Interviewer: The target is a peptidase S26 domain-containing protein from Actinomycetota.

Target sequence: MATGQPGRRSPVRRFRVVEASMEPTLSPGDGVVAIRSRRARRGEIRVFEHPERPDFWLIKRVDHVRGDRFEAVSDNPGAGAVDSRVFGDVPIAGSYRVVWTVSAGR

Starting minibinder: QKYADYIHLFEKYTEKAQNPKLAKILRKVVDILRKKEKGEDIEEEKKEVIEELNKLLEEMNEDDEDDMEIAAKLLSFFALDFDEDDEVQ

A model of the two together, with the target as the first chain:
Amino acid sequence: MATGQPGRRSPVRRFRVVEASMEPTLSPGDGVVAIRSRRARRGEIRVFEHPERPDFWLIKRVDHVRGDRFEAVSDNPGAGAVDSRVFGDVPIAGSYRVVWTVSAGR
Amino acid sequence: QKYADYIHLFEKYTEKAQNPKLAKILRKVVDILRKKEKGEDIEEEKKEVIEELNKLLEEMNEDDEDDMEIAAKLLSFFALDFDEDDEVQ
Repeated sequence: MATGQPGRRSPVRRFRVVEASMEPTLSPGDGVVAIRSRRARRGEIRVFEHPERPDFWLIKRVDHVRGDRFEAVSDNPGAGAVDSRVFGDVPIAGSYRVVWTVSAGR
Repeated sequence: QKYADYIHLFEKYTEKAQNPKLAKILRKVVDILRKKEKGEDIEEEKKEVIEELNKLLEEMNEDDEDDMEIAAKLLSFFALDFDEDDEVQ
């Protein structure tokens, strides 16, 4: 199969940003490449599946790291609060650390 | 010019890579960039490198995070297609 199907367990994944929650750092249309990583640190950007909604992927800044979980926060102060204020801390396991970004032409 | 900056960058990654297959791929990339600088057609070699990188990434795990990051950046440099990627919010 050469359809580019998502490797849900792939150590490297690619995502396209579709919302403004990480502005001005990332804007809709930007691409990101992320690696599965167990080493979470405050200040990095991670991609993770919403804790309660399968196949709903979120991209947020890591704030506090608490054991095997992290607090996810949006960079955009005007964005809706779909982050840890709503769903709590996120497991580090299964999340991806953003290591490369491609701007959509800004 | 801009190829010289990338050649320098990938030479540094070659020195840092722990996986011998990754280091070998990085040396190929440096050679490809030097050929491109001279105006040579490198599309077949580029395709081969992308295939080798994808195969290597399938062999890697989370314990190889530093090498995995290098490999992912290299794939991104060779123009990953984001149109078929998952969306994030």

All structures and binding effects here are computed, not measured.

The first candidate changes the binder by Met60→Leu, Ala72→Ser, Asp85→Asn and Asp86→Phe. Should I expect that to leave binding intact, or change it?

Designer: Change it, for the worse, in the prediction. The binder gives up salt bridges from Asp85 to target Arg14 and from Asp86 to target Arg13. Losing those charges may hurt, but the candidate can't be placed reliably, so its new contacts are unknown.

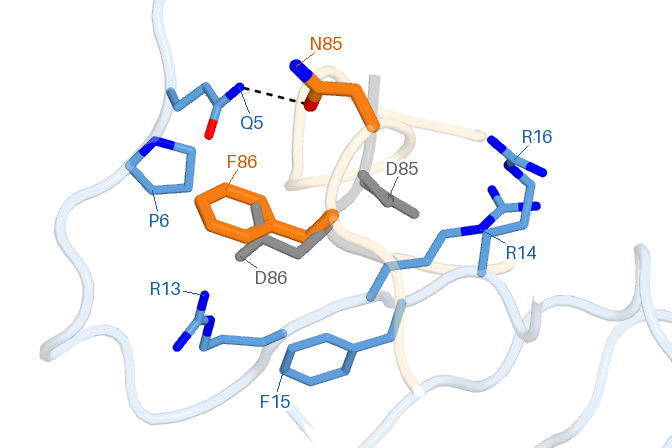
Asp86→Phe and Asp85→Asn near target Arg13, Arg14 and Phe15, with old side chains gray, new ones orange and target residues blue. Only one of the repeated predictions is pictured each time, with dashes for its possible hydrogen bonds; only those that persist from model to model count as bonds in the text.

Interviewer: Is predicted binding enhanced by Glu65→Leu, Asp66→Glu, Lys73→Arg and Val88→Phe?

Designer: No, diminished, and the pose is uncertain. Originally, binder Glu65 pairs with target Arg39 and Arg97, while binder Val88 nestles among the target's Phe15, Val17, Val47, Trp57 and Ile59. Leucine can't form those salt bridges, and phenylalanine may crowd that hydrophobic pocket.

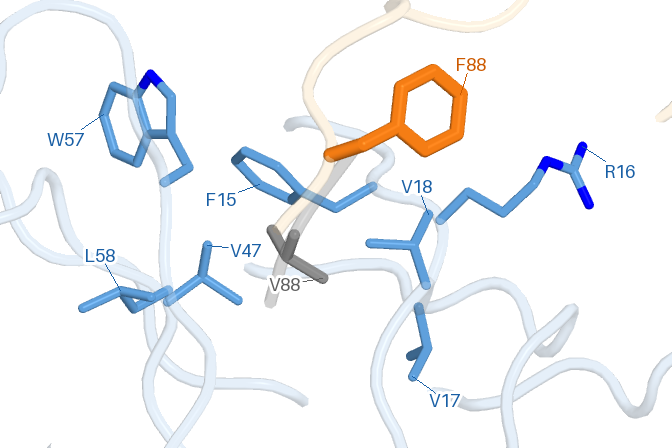
Val88→Phe among target Phe15, Val17, Val47 and Trp57.

Interviewer: Is modelled binding preserved with Leu57→Phe, Asp63→Glu, Glu65→Lys and Leu80→Met?

Designer: No, it's reduced. Lysine at binder position 65 would face the arginines that attract glutamate, so repulsion is plausible. With four swaps and no trustworthy arrangement, that remains an inference.

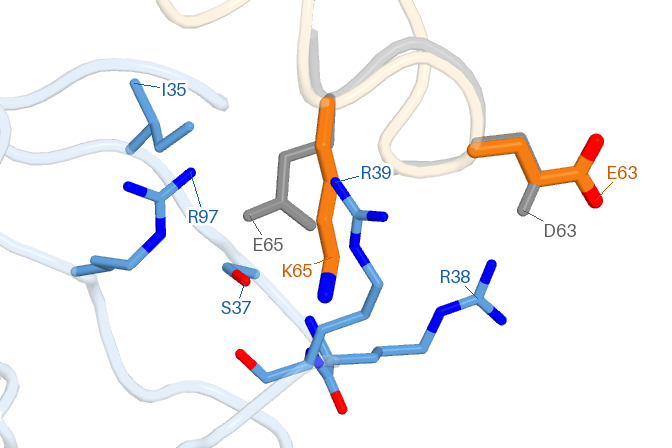
Glu65→Lys and Asp63→Glu, laid onto the earlier pose, near target Arg38, Arg39 and Arg97.

Interviewer: Should I expect Leu57→Ile, Glu62→Gln, Glu69→Asp and Asp85→Glu to change binding?

Designer: Yes, it's predicted to worsen. Binder Glu62 loses the charge that pairs with target Arg36 and Arg38, and the acids facing target Arg97 and Arg14 change length. No dependable pose shows which matters.

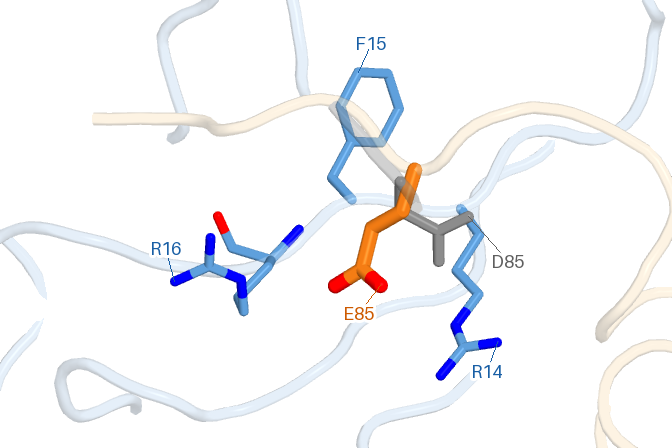
Asp85→Glu beside target Arg14, Phe15 and Arg16.

Interviewer: Do Glu65→Lys and Asp66→Val enhance computed binding?

Designer: No, they diminish it. Both binder acids originally pair with target Arg39, and a positive residue beside a nonpolar one probably suits that basic patch poorly. The placement is again unreliable, and the starting sequence remains the working design.

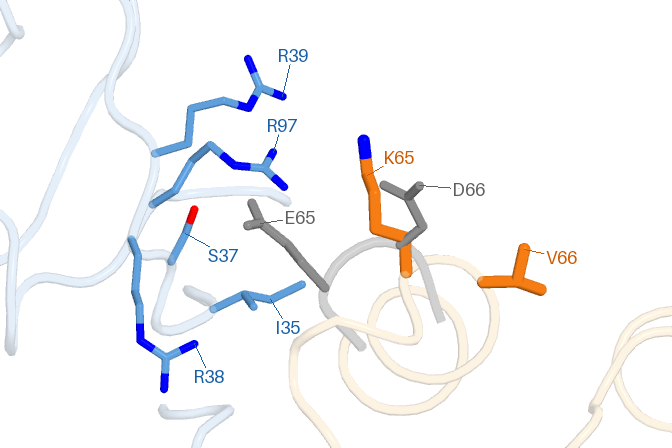
Glu65→Lys and Asp66→Val near target Ser37, Arg39 and Arg97.

Interviewer: Is predicted binding preserved with Phe77→Val and Asp86→Glu?

Designer: Preserved and improved, so both enter the working design. Binder Glu86 keeps the salt bridge to target Arg13 and adds one to Arg8, perhaps through its longer reach, although binder Asp66 loses target Arg39. Neither residue at 77 makes steady target contact here, but that swap could still contribute indirectly.

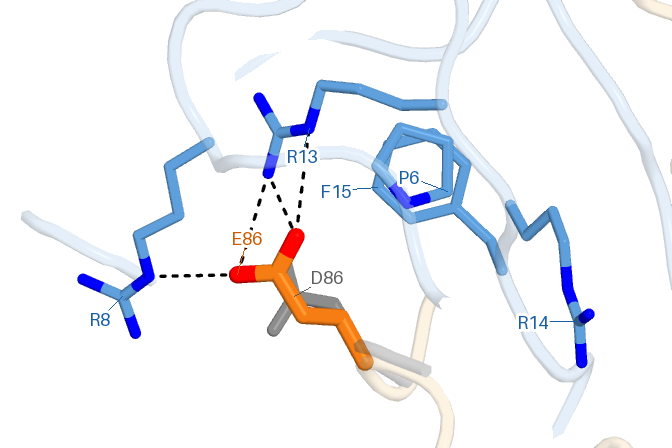
Asp86→Glu with target Arg8, Arg13 and Phe15.

Interviewer: Should I expect Tyr13→Trp and Asp83→Ser to leave binding intact?

Designer: Yes, the prediction is about the same. Before and after, binder position 13 only grazes target Trp100, and 83 only grazes target Arg16, which may explain the indifference. Neither swap is carried forward.

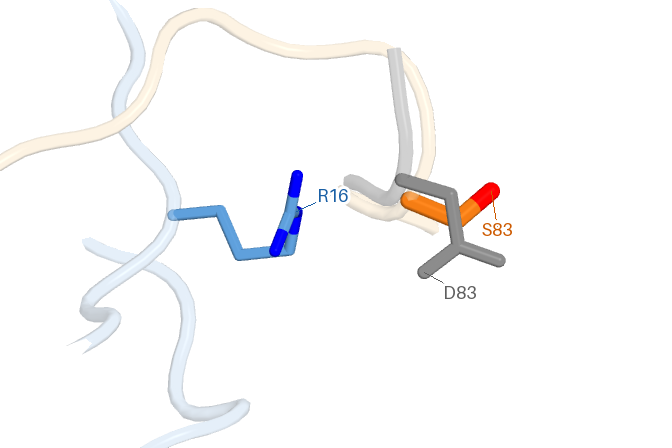
Asp83→Ser beside target Arg16.

Interviewer: Is modelled binding enhanced by Met60→Pro and Glu87→Arg?

Designer: No, diminished. Binder Glu87 forms a salt bridge with target Arg16 and rests against Val18; arginine keeps neither contact, as might follow from reversing the charge. Proline also restricts the binder's loop, and nearby Glu62 loses target Arg36, so either swap could be responsible.

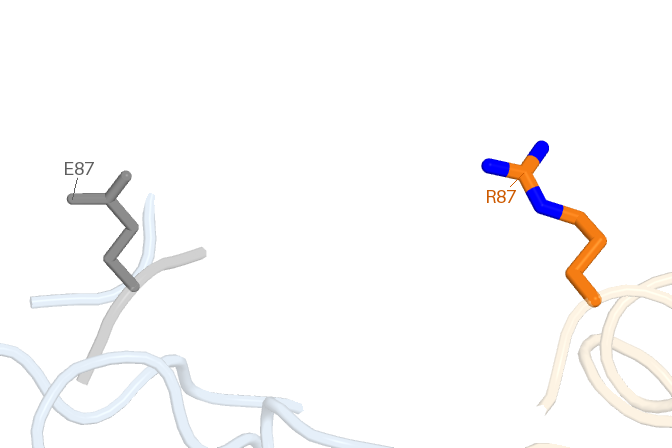
Glu87→Arg, with the old binder laid onto the new pose and no target residue close enough to draw.

Interviewer: Is computed binding preserved with Met68→Leu alone?

Designer: Preserved and improved, and it joins the working design. Both side chains touch target Pro11, Val12 and Ile35, so the local contacts don't explain the gain. Leucine is less flexible and may settle onto this nonpolar patch at lower cost. Elsewhere, binder Glu86 gains a hydrogen bond to target Trp57 but approaches the target's like-charged Asp55.

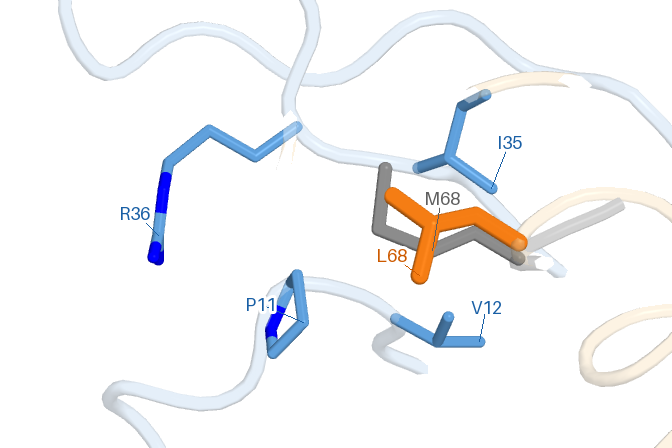
Met68→Leu against target Pro11, Val12 and Ile35.

Interviewer: Should I expect Leu57→Val and Glu65→Lys to leave binding intact, or change it?

Designer: Change it, greatly for the worse, according to the prediction. Binder Val57 still touches target Val12. Lys65, though, loses glutamate's hydrogen bond to target Ser37 and its salt bridges to Arg39 and Arg97, and puts positive charge near Arg97. That makes it the likelier culprit.

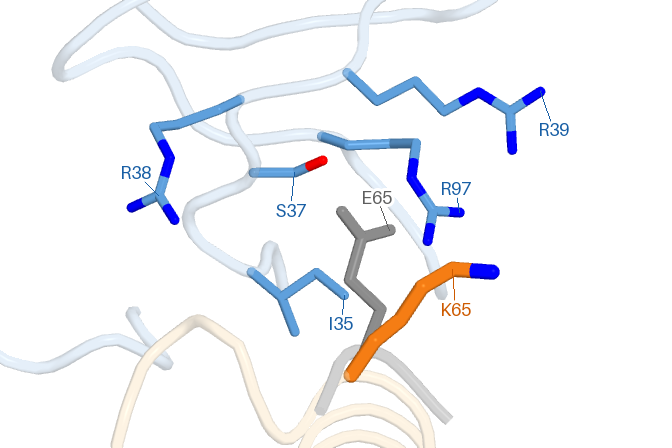
Glu65→Lys near target Ser37, Arg39 and Arg97.

Interviewer: Is predicted binding enhanced by Ala79→Ile and Asp83→Ser?

Designer: Yes, enhanced, and both are kept. Binder Ala79 hardly reaches target Arg14, whereas Ile79 lies against Arg14 and Gly4 and makes a backbone hydrogen bond to Arg14. An arginine's long stem offers useful nonpolar surface. Binder position 83 loses a backbone hydrogen bond to target Arg16, and its swap appears in the earlier neutral pair, so I suspect isoleucine helps more.

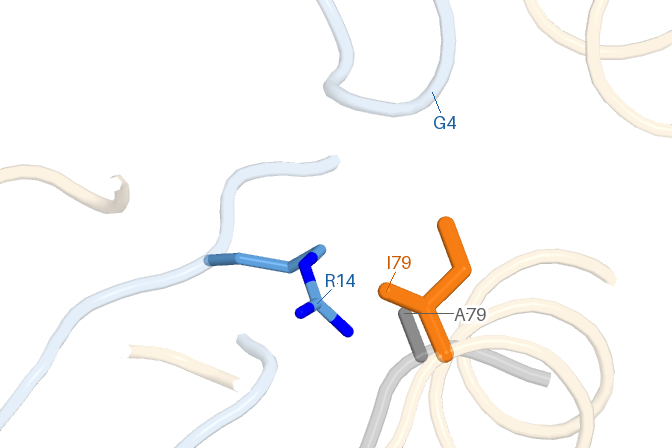
Ala79→Ile beside target Gly4 and Arg14.

Interviewer: Is modelled binding preserved with Ile79→Met and Val88→Gln?

Designer: No, it's sharply reduced, and the pose shifts. Binder Gln88 loses both the hydrophobic pocket and the backbone hydrogen bonds to target Arg16 and Val18 that help pair the binder's strand with the target. Burying a polar amide there is probably costly. Met79 also loses its hydrogen bond to target Arg14.

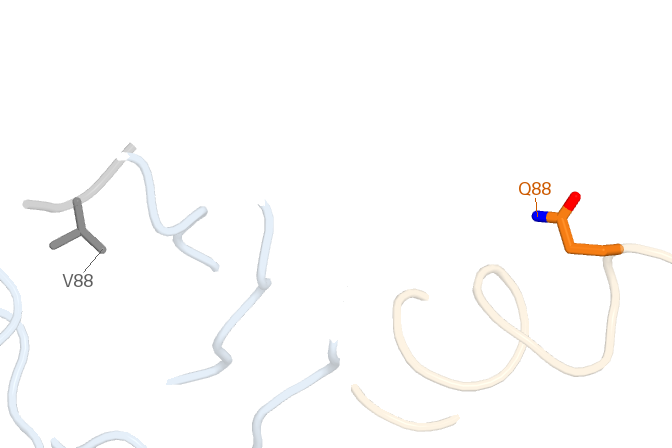
Val88→Gln, with the old binder laid onto the new pose and no target residue near enough to show.

Interviewer: Should I expect Leu57→Phe and Glu65→Leu to change binding?

Designer: Yes, it's predicted to be far worse. Binder Leu65 touches target Ser37 and Arg39, but can't hydrogen-bond to Ser37 or pair with Arg97 as glutamate does. Binder Phe57 keeps target Val12 and loses Pro11. Nonpolar contact seems a poor substitute at 65, though the swaps aren't separated.

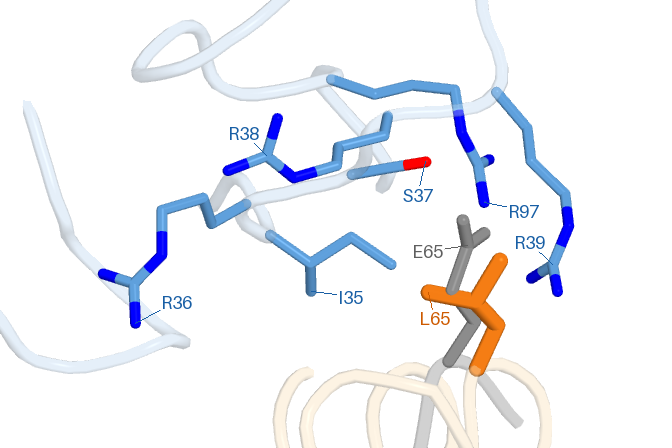
Glu65→Leu near target Ile35, Ser37, Arg39 and Arg97.

Interviewer: Do Leu68→His, Lys73→Asn, Ile79→Asp and Ser83→Tyr enhance computed binding?

Designer: No, they diminish it greatly. Binder His68 brings polarity to a nonpolar patch and loses target Val12. Asp79 trades isoleucine's packing for a salt bridge with target Arg14, while positions 73 and 83 keep their partners. Apparently an added salt bridge needn't rescue a candidate, even against so many arginines.

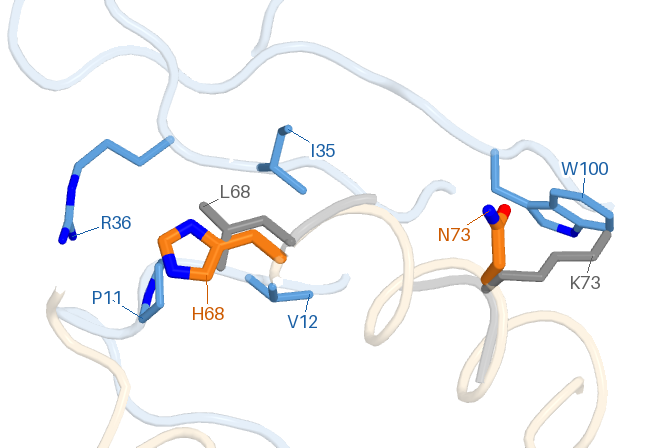
Leu68→His and Lys73→Asn with target Pro11, Val12, Ile35 and Trp100.

Interviewer: Is predicted binding preserved with Glu51→Tyr, Leu57→Met, Leu80→Tyr and Asp85→Gln?

Designer: No, it's much reduced. Neither new tyrosine finds a lasting partner on the target, and binder Met57 loses target Pro11. Gln85 replaces the salt bridge to target Arg14 with a hydrogen bond. Several small losses may be adding up.

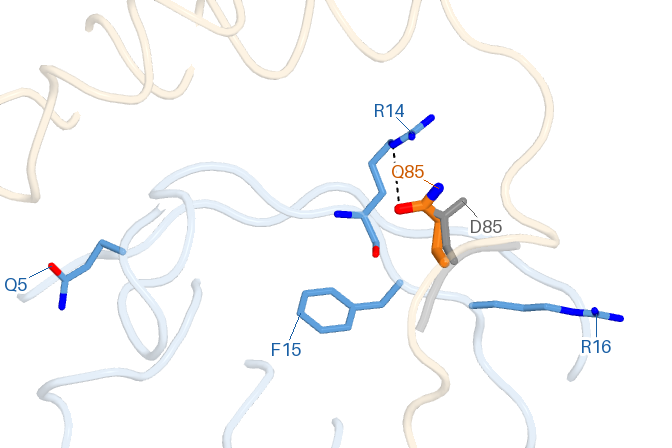
Asp85→Gln beside target Gln5, Arg14 and Phe15.

Interviewer: Should I expect Ala71→Leu and Val88→Ile to leave binding intact?

Designer: No, predicted binding is far worse, and the contacts don't explain it well. Binder Ile88 keeps all of valine's partners, Leu71 has no steady hold on the target, and binder Phe82 loses some packing. The added bulk might strain the pocket or disturb the binder's own helices.

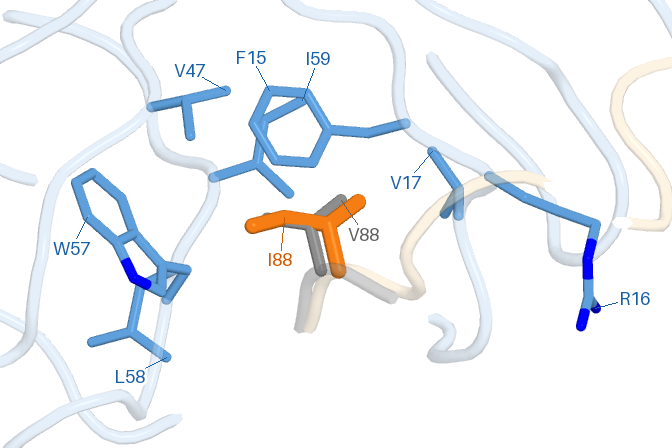
Val88→Ile among target Phe15, Val47, Trp57 and Ile59.

Interviewer: Is modelled binding enhanced by Lys46→Arg, Leu57→Ile, Ser76→Gly and Val88→Ala?

Designer: Yes, enhanced, and all four enter the working design. Binder Ala88 touches only target Phe15 and Ile59 in the pocket, but retains the backbone pairing. The other swapped positions show unchanged contacts. Elsewhere, binder Tyr6 meets target Trp100 and binder Lys73 meets target Val99, while some other contacts disappear. The helices may sit more favorably, but no single swap earns the credit.

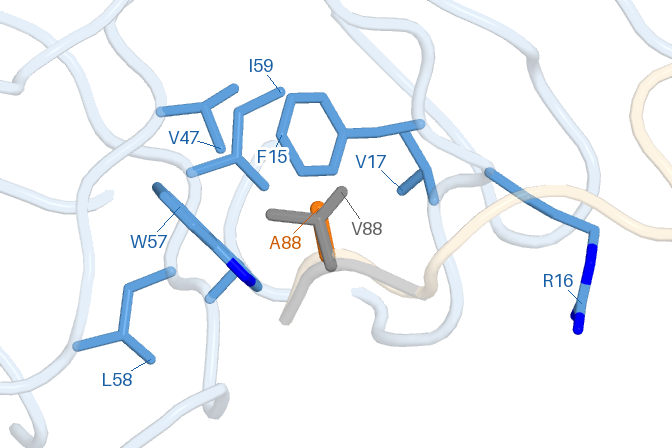
Val88→Ala among target Phe15, Val17, Trp57 and Ile59.

Interviewer: Is computed binding preserved with Glu37→Lys, Leu80→Pro, Asp85→Ala and Ala88→Val?

Designer: Preserved and improved, so these are kept too. Binder Val88 refills the pocket, regaining target Val17, Val47, Trp57 and Leu58. Ala85 gives up the salt bridge to target Arg14, yet it and binder Phe82 gain backbone hydrogen bonds to target Arg16. Pro80 just brushes target Val102 and may steady the loop; Lys37 makes no lasting contact. Both pocket and loop could contribute.

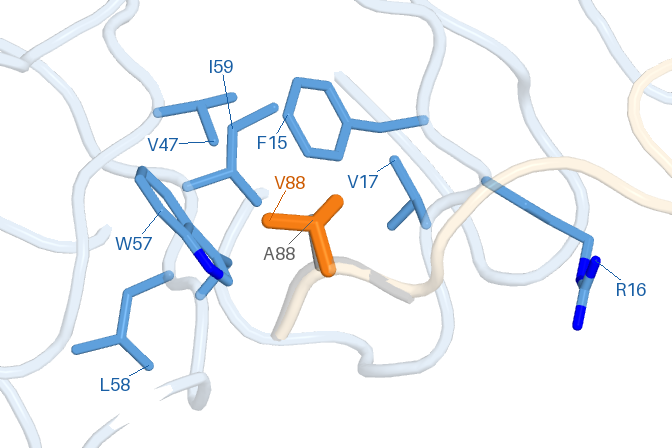
Ala88→Val among target Val17, Val47, Trp57 and Leu58.

Interviewer: Should I expect Tyr6→Leu, Ile57→Glu, Leu68→Phe and Glu86→Asp to leave binding intact, or change it?

Designer: Change it, for the worse, in the prediction, so the working design stands. Binder Glu57 largely abandons target Pro11 and Val12, plausibly because charge suits that patch poorly, and binder Glu62 loses packing against target Arg36 and Arg38. The other swaps keep their partners, with Phe68 adding target Val12 and Asp86 adding target Arg8. So aspartate can reach Arg8 too, and length alone can't explain the earlier gain with Glu86.

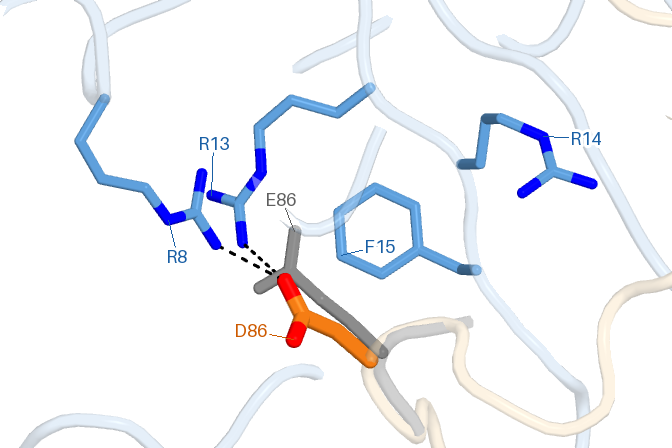
Glu86→Asp with target Arg8, Arg13 and Phe15.

Interviewer: Which design comes out best overall?

Designer: The working design carrying Glu37→Lys, Lys46→Arg, Leu57→Ile, Met68→Leu, Ser76→Gly, Phe77→Val, Ala79→Ile, Leu80→Pro, Asp83→Ser, Asp85→Ala and Asp86→Glu, with valine restored at 88. Its predicted binding is far better than the start's, and its interface is modelled with confidence.

Final sequence: QKYADYIHLFEKYTEKAQNPKLAKILRKVVDILRKKKKGEDIEEERKEVIEELNKLIEEMNEDDEDDLEIAAKLLGVFIPDFSEAEEVQ

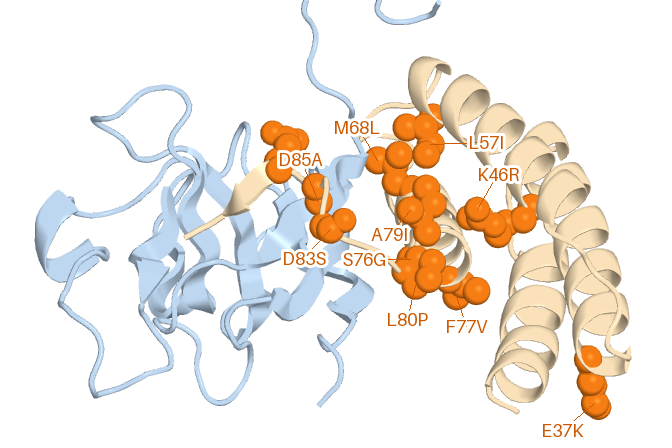
The whole final complex, with the target pale blue, the binder pale orange and side chains that differ from the start as orange spheres.

Interviewer: What does this target want from a binder?

Designer: The predictions favor a binder strand, positions 86 to 89, whose backbone pairs with target Arg16, Val18 and Trp57. Acids at binder 86 and 87 meet target Arg13 and Arg16, and valine at 88 fills the hydrophobic pocket. Alanine is tolerated there, while candidates carrying phenylalanine, isoleucine or glutamine fare worse.

They also favor acids facing the other basic patch: binder Glu62 toward target Arg36 and Arg38, and binder Glu65 and Glu69 toward target Arg97. Branched nonpolar side chains, binder Ile57 and Leu68, suit the surface around target Pro11, Val12 and Ile35. In the binder's loop, Ile79 and Phe82 lie against target Arg14, supported by backbone hydrogen bonds, and position 85 can do without a charge.

The predictions argue against replacing binder Glu65, reversing the charge at 87, putting polar side chains at 57, 68 or 79, and going larger than valine at 88. Only Met68→Leu is isolated, so the other preferences are inferences from swaps made together.